# Mutating an antibody Fv against streptococcal acyl carrier protein

The target is acyl carrier protein from Streptococcus.

Target sequence: MTKEDILAKMQKMIVEQLGEDDIEVTMDTNFKDDLGADSITLTEFVINVEDEFDLEILDEEVEDVRTMGQMVDYLYEKTK

Starting antibody Fv, numbered sequentially along each chain: VH: QVQLVESGPGRVKPSQTLSLTCTVSGDSVSKSTYVWNWIRQPAGKELEWIGRIRSNGRTRYNPSLKSRVTISVDRSKNEFSLTLNSVTAADTAVYFCGRGLLTSPIAYWGQGTLVTVSS VL: AIQMTQSPSTLSASVGDRVTITCRASQDIVFFLAWYQQKPGKAPKLLIYDADKLESGVPTRFSGSGSGTEFTLTISSLQPDDFASYYCQQYNDDVTFGRGTKVEIK

Predicted complex (target, then binder):
């Protein structure tokens, strides 16, 4: 799975989770500043990512993630 | 193991409302990643997606049916349902319920229930 | 709405044959495409998801390929259990099914 493929899944997950069809997600998209995500929203997103990618994600592995690109990079390394 | 079972009347008269329920066992309708679908198939014809619902109540409907369709979820009974108004003979089909994920297709299907629209 | 054009409508084959079925999308669906098998009177069974990923419990003779607008399901060596109808489904924007391909015994 390429980083572009992972980003496409992230885009689809965000649209589904937020209910906003027009939202564009890029590698630079900031979860807090661009998507308005609070801690509950971020927790739900990570849970959905675990289920969609069939992964276990430890809190410390993603605690420094602020942007979609950082999440894509993490998932790329986990699914490579 | 998750199981889905459709239930409802096998026959509905023209111009009336078709109502079906999907009973879910072995998993919860309330999980945020799950997407609950209705699909139908007329005899010998292609599959047609009707719509879907998530546990938070958010729905998406097939544009060709949107004016007549309502899908809802009942968390206390672990069920989700389909209402299709103003039916005609063209609505005669086998109706399936199904579960997918946010970015995944429908992996779990009910066995289907035949609904015939006739006078 | 995204339209799916599936071909052929009907395919006659013998046990042991390599079978290929195609779906073309009216617009870019990335890899959000699934393949289903359906036998008469039964619900569809998921074979392939995300264009090329094999669903758990599905025999390895089934494989998928493609991205963007053109996708292929391949059965490498047809078995008696494989005589059925096959459908593609896009899930990039809502859901649309192909019209199906009936694989019949020659």
């Amino acid at each position: 799975m390429t980083k572009e493929d992972i980003l496409a899944k992230m885009q689809k997950m965000i649209v589904e989770q937020l209910g906003e069809d027009d939202i564009e997600v890029t590698m630079d998209t900031n979860f807090k500043d661009d998507l308005g995500a609070d801690s509950i929203t971020l927790t739900e997103f990570v849970i959905n990512v675990e289920d969609e990618f069939d992964l276990e994600i430890l809190d410390e592995e993603v605690e420094d993630v602020r942007t979609m690109g950082q999440m894509v990079d993490y998932l790329y390394e986990k699914t490579k | 193991q998750v199981q889905l079972v459709e239930s409802g009347p096998g026959r509905v008269k023209p111009s009336q409302t078709l109502s079906l329920t999907c009973t879910v066992s072995g998993d919860s309708v309330s999980k945020s990643t799950y997407v609950w679908n209705w699909i139908r198939q007329p005899a010998g014809k292609e599959l047609e997606w009707i719509g879907r619902i998530r546990s938070n109540g958010r729905t998406r409907y097939n544009p060709s049916l949107k004016s007549r369709v309502t899908i809802s979820v009942d968390r206390s009974k672990n069920e989700f349902s389909l209402t299709l108004n103003s039916v005609t003979a063209a609505d005669t089909a086998v109706y399936f319920c199904g579960r997918g994920l946010l970015t995944s297709p429908i992996a779990y299907w009910g066995q289907g229930t035949l609904v015939t629209v006739s006078s | 709405a995204i339209q799916m054009t599936q071909s052929p409508s009907t395919l006659s084959a013998s046990v042991g044959d390599r079978v290929t079925i195609t779906c073309r999308a009216s617009q870019d669906i990335v890899f959000f495409l699934a393949w289903y098998q359906q036998k008469p009177g039964k619900a569809p069974k998921l074979l392939i998801y995300d264009a090329d990923k094999l669903e758990s419990g599905v025999p390895t003779r089934f494989s998928g390929s493609g991205s963007g607008t053109e996708f292929t399901l391949t059965i490498s060596s047809l078995q008696p259990d494989d005589f059925a109808s096959y459908y593609c489904q896009q899930y990039n924007d809502d859901v649309t099914f192909g019209r199906g391909t009936k694989v019949e015994i020659k």

The structures and effects described here come from a structural model and, though plausible, have not been verified by experiment.

## Heavy-chain T33N and L102R

What happens when heavy-chain T33N in CDR-H1 is combined with L102R in CDR-H3?

Prediction: This mutant is far less likely to bind, by the model, and the starting design remains the current lead. Heavy-chain T33 originally rests against target N48 and D51, and heavy-chain L102 against target E16 and N48. The mutant cannot be placed reliably, so its contacts are unknown, and neither mutation can be blamed alone.

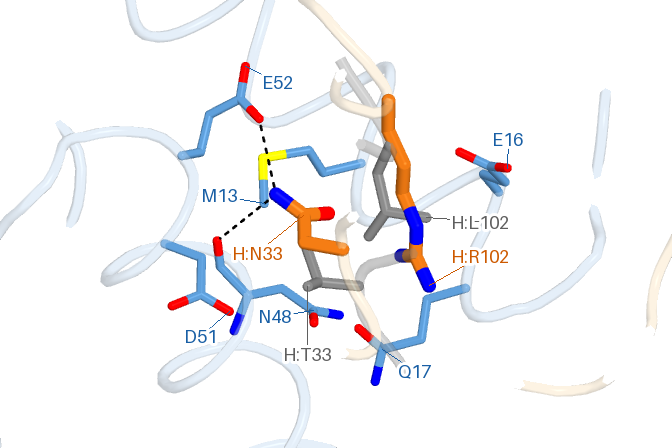
Heavy-chain L102R and T33N near target E16, N48, D51 and E52, with old side chains gray, new ones orange and target residues blue. The close-ups each come from a single predicted structure, whose polar contacts are dashed; the description keeps to bonds found in a majority of the models.

## Heavy-chain T103R

How does the design respond to an arginine in CDR-H3, through heavy-chain T103R?

Prediction: The modelled interface deteriorates sharply, and the mutation is dropped. The threonine hydrogen-bonds to target K9 and E52 through both backbone and side chain, while nestling against target K12 and M13. No dependable bound arrangement emerges with arginine, which is probably too long for such a closely surrounded position.

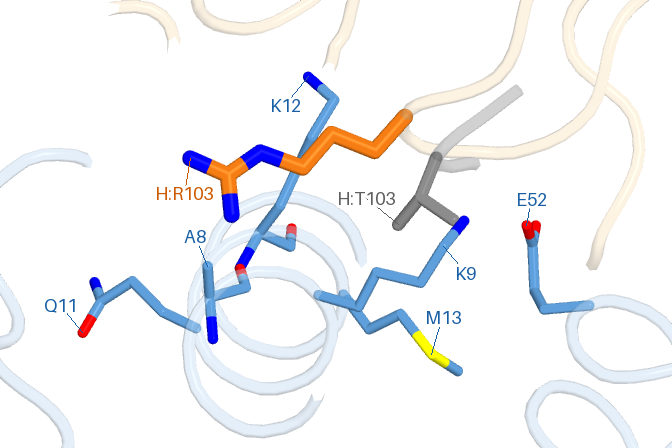
Heavy-chain T103R, overlaid on the earlier design's pose, with target K9, K12, M13 and E52.

## Light-chain K53W and Y91W

What do two tryptophans do, light-chain K53W in CDR-L2 and Y91W in CDR-L3?

Prediction: The pair is predicted to weaken binding and is not kept. Light-chain position 53 goes from no consistent contact to grazing target M1. Light-chain W91 retains the tyrosine's backbone hydrogen bond to target K12 and also leans against that lysine. These small additions do not explain the decline.

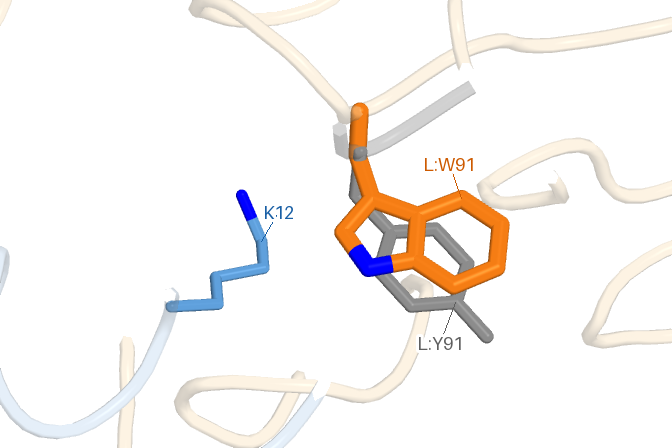
Light-chain Y91W beside target K12.

## Heavy-chain S32K and light-chain F31S

What follows from heavy-chain S32K in CDR-H1 together with light-chain F31S in CDR-L1?

Prediction: Modelled binding is about the same, so the current lead stays. The lysine gives up the serine's hydrogen bond to target N48. Light-chain S31 trades packing against target D5, A8 and K9 for a hydrogen bond to D5. Elsewhere, heavy-chain R58 takes over the salt bridge to target E16 from heavy-chain R52, while heavy-chain R54 and T103 lose hydrogen bonds. The gains may offset the losses.

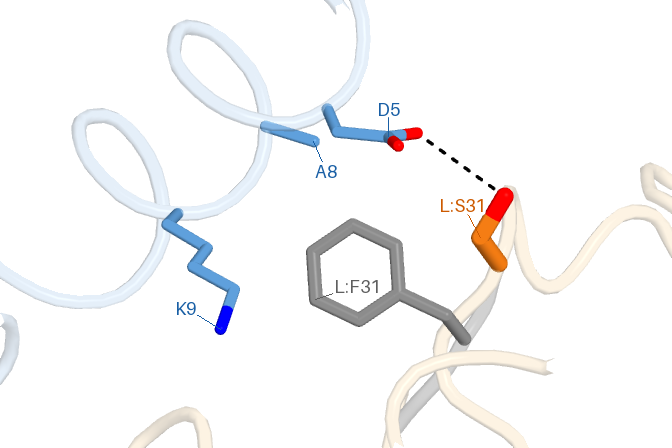
Light-chain F31S with target D5, A8 and K9.

## Heavy-chain R60Q

What is the effect of removing a positive charge from CDR-H2 with heavy-chain R60Q?

Prediction: The mutant is about as likely to bind, by the model, and is not adopted. The arginine only brushes target D21, and glutamine finds no lasting partner. At this stage there appears to be little interaction to lose.

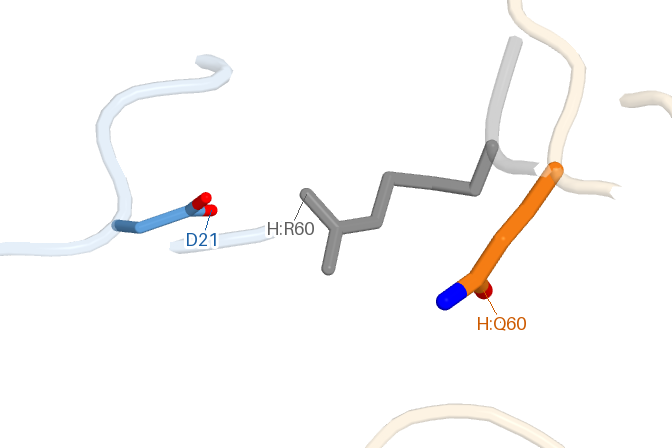
Heavy-chain R60Q and target D21.

## Heavy-chain L102M

How does heavy-chain L102M, exchanging one hydrophobic CDR-H3 residue for another, fare?

Prediction: The modelled interface improves, and this mutant becomes the current lead. Like leucine, methionine lies against target E16 and N48 and hydrogen-bonds through its backbone to target E52. Heavy-chain T33 also gains a hydrogen bond to that glutamate. The flexible, unbranched side chain may settle more easily against the target's helices.

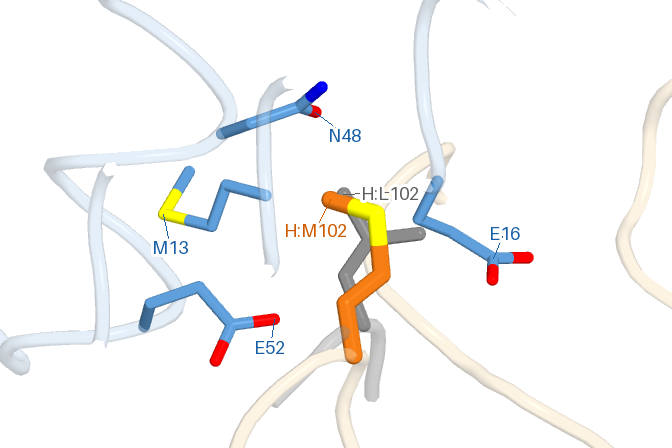
Heavy-chain L102M among target M13, E16, N48 and E52.

## Heavy-chain S104F

What changes when heavy-chain S104F puts an aromatic ring in CDR-H3?

Prediction: Expected binding hardly moves, and serine is retained. In the current lead, the serine has only glancing contact with target K9 and E52, and phenylalanine merely skims E52. The ring seems to be accommodated without finding a useful surface.

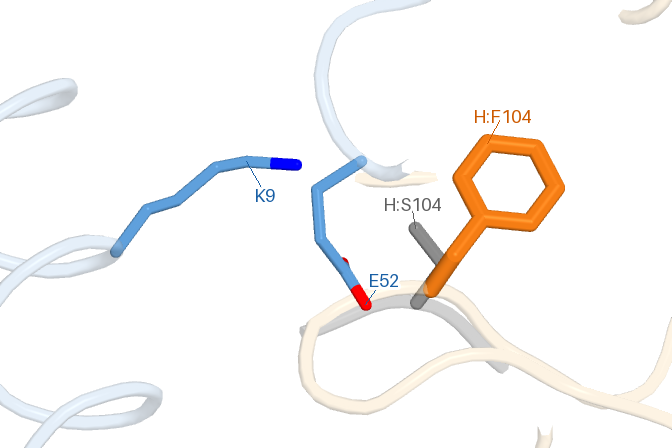
Heavy-chain S104F near target K9 and E52.

## Heavy-chain T33R and light-chain F32E

What comes of adding two charges, heavy-chain T33R in CDR-H1 and light-chain F32E in CDR-L1?

Prediction: By the model, binding becomes much less likely, and both mutations are discarded. Heavy-chain T33 contacts target N48, D51 and E52, while light-chain F32 covers target A8, K9 and K12. The new charges look complementary to those patches, yet the mutant has no trustworthy placement. Lost packing may outweigh any attraction, though the two mutations' effects cannot be separated.

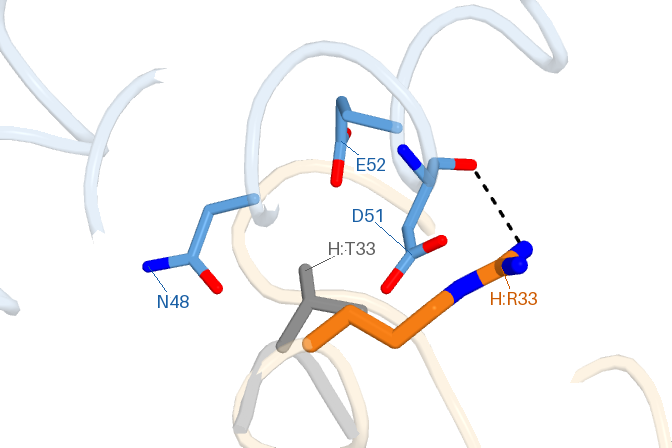
Heavy-chain T33R with target N48, D51 and E52.

## Light-chain F31K

How does a lysine compare with the CDR-L1 phenylalanine in light-chain F31K?

Prediction: Computed binding is essentially unchanged, and the current lead stands. The ring's packing against target D5, A8 and K9 gives way to a salt bridge with D5. The two ways of meeting this helix appear to be of similar value.

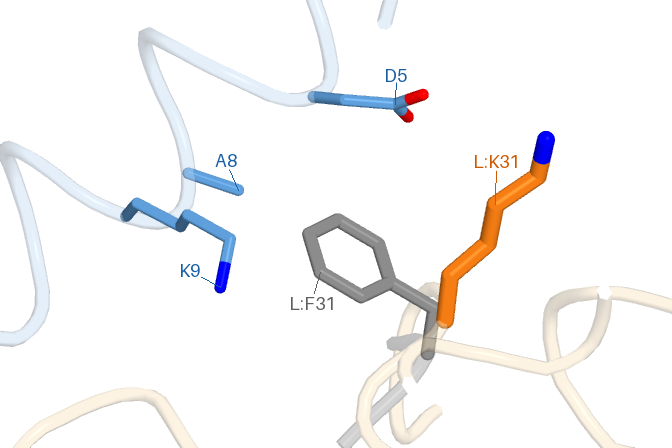
Light-chain F31K alongside target D5, A8 and K9.

## Light-chain N92Q

What does lengthening a CDR-L3 amide through light-chain N92Q do?

Prediction: The modelled interface holds level, and the mutation is not carried forward. Both residues hydrogen-bond to target K12 through their backbone, which probably explains why an extra side-chain methylene matters so little.

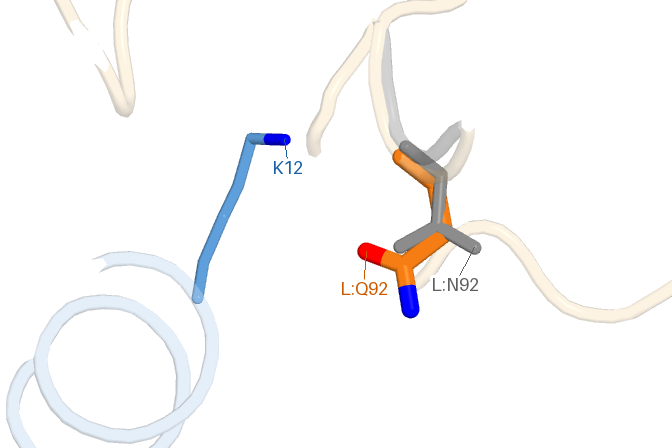
Light-chain N92Q next to target K12.

## Light-chain F31W and D50N

What results from pairing light-chain F31W in CDR-L1 with D50N in CDR-L2?

Prediction: Together they are predicted to weaken binding, so the current lead is unchanged. Tryptophan preserves the packing against target D5, A8 and K9 and adds a hydrogen bond to D5. Neutral asparagine, however, loses the aspartate's salt bridge to target K9. That loss is the likelier cause, although D50N is not tested alone.

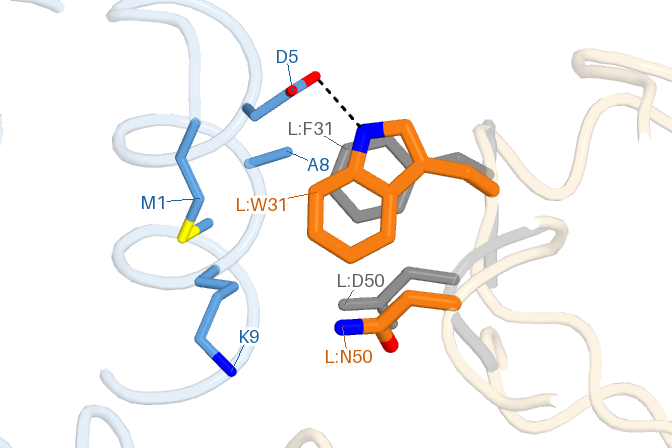
Light-chain F31W and D50N with target M1, D5, A8 and K9.

## Heavy-chain M102N and light-chain F31R

How does a mutant carrying heavy-chain M102N in CDR-H3 and light-chain F31R in CDR-L1 perform?

Prediction: Its predicted binding is far weaker, and it is set aside. Asparagine adds a hydrogen bond to target E52 but stops packing against target N48. Heavy-chain T103 loses its packing with target M13, and heavy-chain R54 its bond to the target E16 backbone. Light-chain R31 replaces ring packing with a salt bridge to target D5. Since lysine makes that same trade harmlessly, suspicion falls on the short, polar asparagine, without proof.

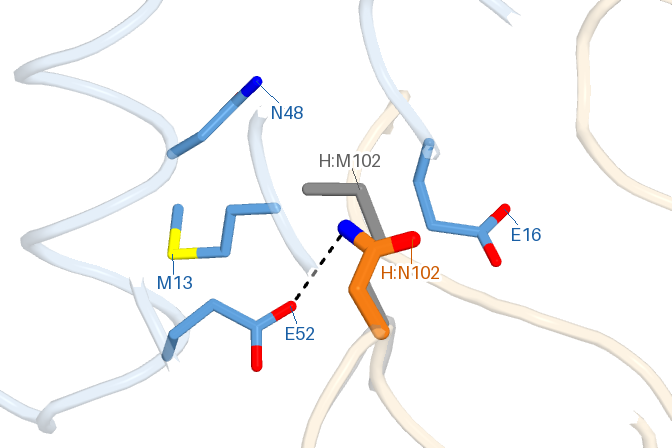
Heavy-chain M102N amid target M13, E16, N48 and E52.

## Heavy-chain L101V

What happens when heavy-chain L101V shortens a CDR-H3 side chain?

Prediction: The modelled interface deteriorates greatly, and leucine stays. Leucine presses against target E52, which valine scarcely reaches. Hydrogen bonds from heavy-chain T33 to target E52 and from light-chain N92 to target K12 also disappear. New salt bridges, from heavy-chain R54 and R60 to target E44 and D21 respectively, do not compensate. Leucine's reach may help seat the loop.

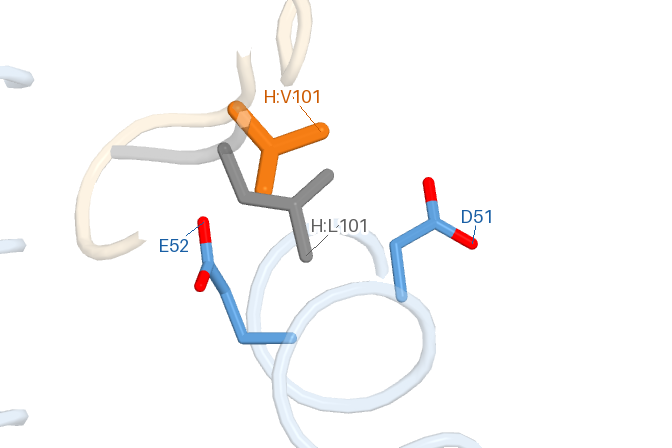
Heavy-chain L101V beside target D51 and E52.

## Heavy-chain T33I

What is the effect of making a CDR-H1 side chain nonpolar with heavy-chain T33I?

Prediction: This mutation is predicted to strengthen binding, and it joins L102M in the current lead. Isoleucine keeps the packing against target N48 and D51, exchanges a hydrogen bond to target E52 for packing, and bonds to N48 through its backbone. Heavy-chain R60 gains a salt bridge to target D21, and heavy-chain S104 a hydrogen bond to target E52. Even polar side chains have carbon segments, which isoleucine may cover better than threonine does.

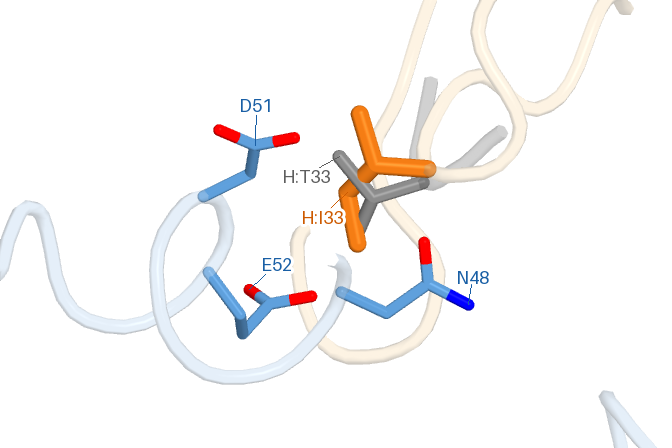
Heavy-chain T33I with target N48, D51 and E52.

## Heavy-chain R58L and light-chain N92L

What do two leucines do, heavy-chain R58L in CDR-H2 and light-chain N92L in CDR-L3?

Prediction: The mutant is more likely to bind, by the model, and becomes the current lead. Where arginine rests on target G19, heavy-chain L58 only grazes target E16 and G19. Light-chain position 92 touches target K12 lightly both before and after. Heavy-chain M102 gains a backbone hydrogen bond to target K12 and packs against target Q17 instead of M13, while heavy-chain R54 loses its packing and salt bridge with target E16. The benefit may be indirect, and neither mutation can be credited alone.

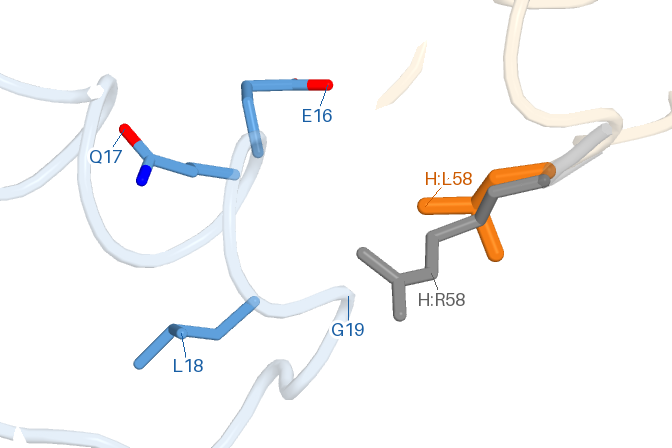
Heavy-chain R58L near target E16, Q17, L18 and G19.

## The final design and what the target wants

The best design carries heavy-chain T33I, R58L and L102M with light-chain N92L. Its predicted binding is far stronger than the starting design's, and its interface is modelled with confidence.

Final sequence: VH: QVQLVESGPGRVKPSQTLSLTCTVSGDSVSKSIYVWNWIRQPAGKELEWIGRIRSNGLTRYNPSLKSRVTISVDRSKNEFSLTLNSVTAADTAVYFCGRGLMTSPIAYWGQGTLVTVSS VL: AIQMTQSPSTLSASVGDRVTITCRASQDIVFFLAWYQQKPGKAPKLLIYDADKLESGVPTRFSGSGSGTEFTLTISSLQPDDFASYYCQQYLDDVTFGRGTKVEIK

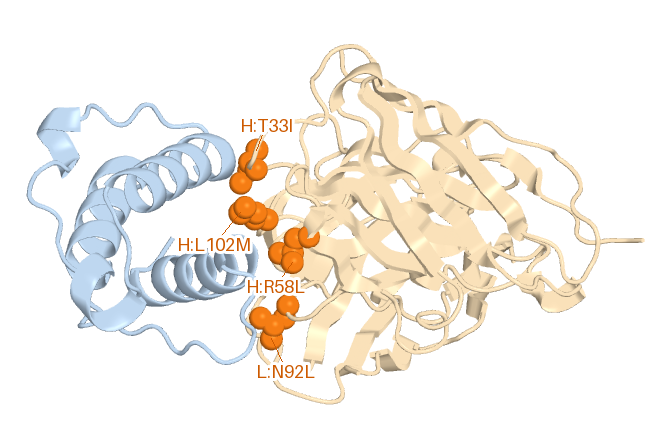
The whole final complex, with the target pale blue, the binder pale orange and side chains that differ from the start as orange spheres.

The predictions favor a closely fitted CDR-H3 against the helical surface bearing target K9, K12, E16, N48 and E52. On the heavy chain, that means leucine's reach at 101, a flexible hydrophobic methionine at 102 and a small hydrogen-bonding threonine at 103, supported by a nonpolar isoleucine at 33.

On the light chain, they favor keeping aromatic F32 against target A8, K9 and K12, and acidic D50 paired with target K9, though the evidence for both comes from double mutants. Heavy-chain K31, R52 and R60 form further salt bridges in the final model, to target D51, E16 and D21 respectively. Light-chain positions 31 and 92 and heavy-chain positions 60 and 104 appear more permissive.

The predictions argue against shortening heavy-chain L101 or placing arginine at heavy-chain 103. Less certainly, they disfavor asparagine or arginine at heavy-chain 33 and 102, and the paired tryptophans at light-chain 53 and 91. Although this target is acidic, no mutant that adds a positively charged residue improves predicted binding, and the modelled gains all come with hydrophobic substitutions.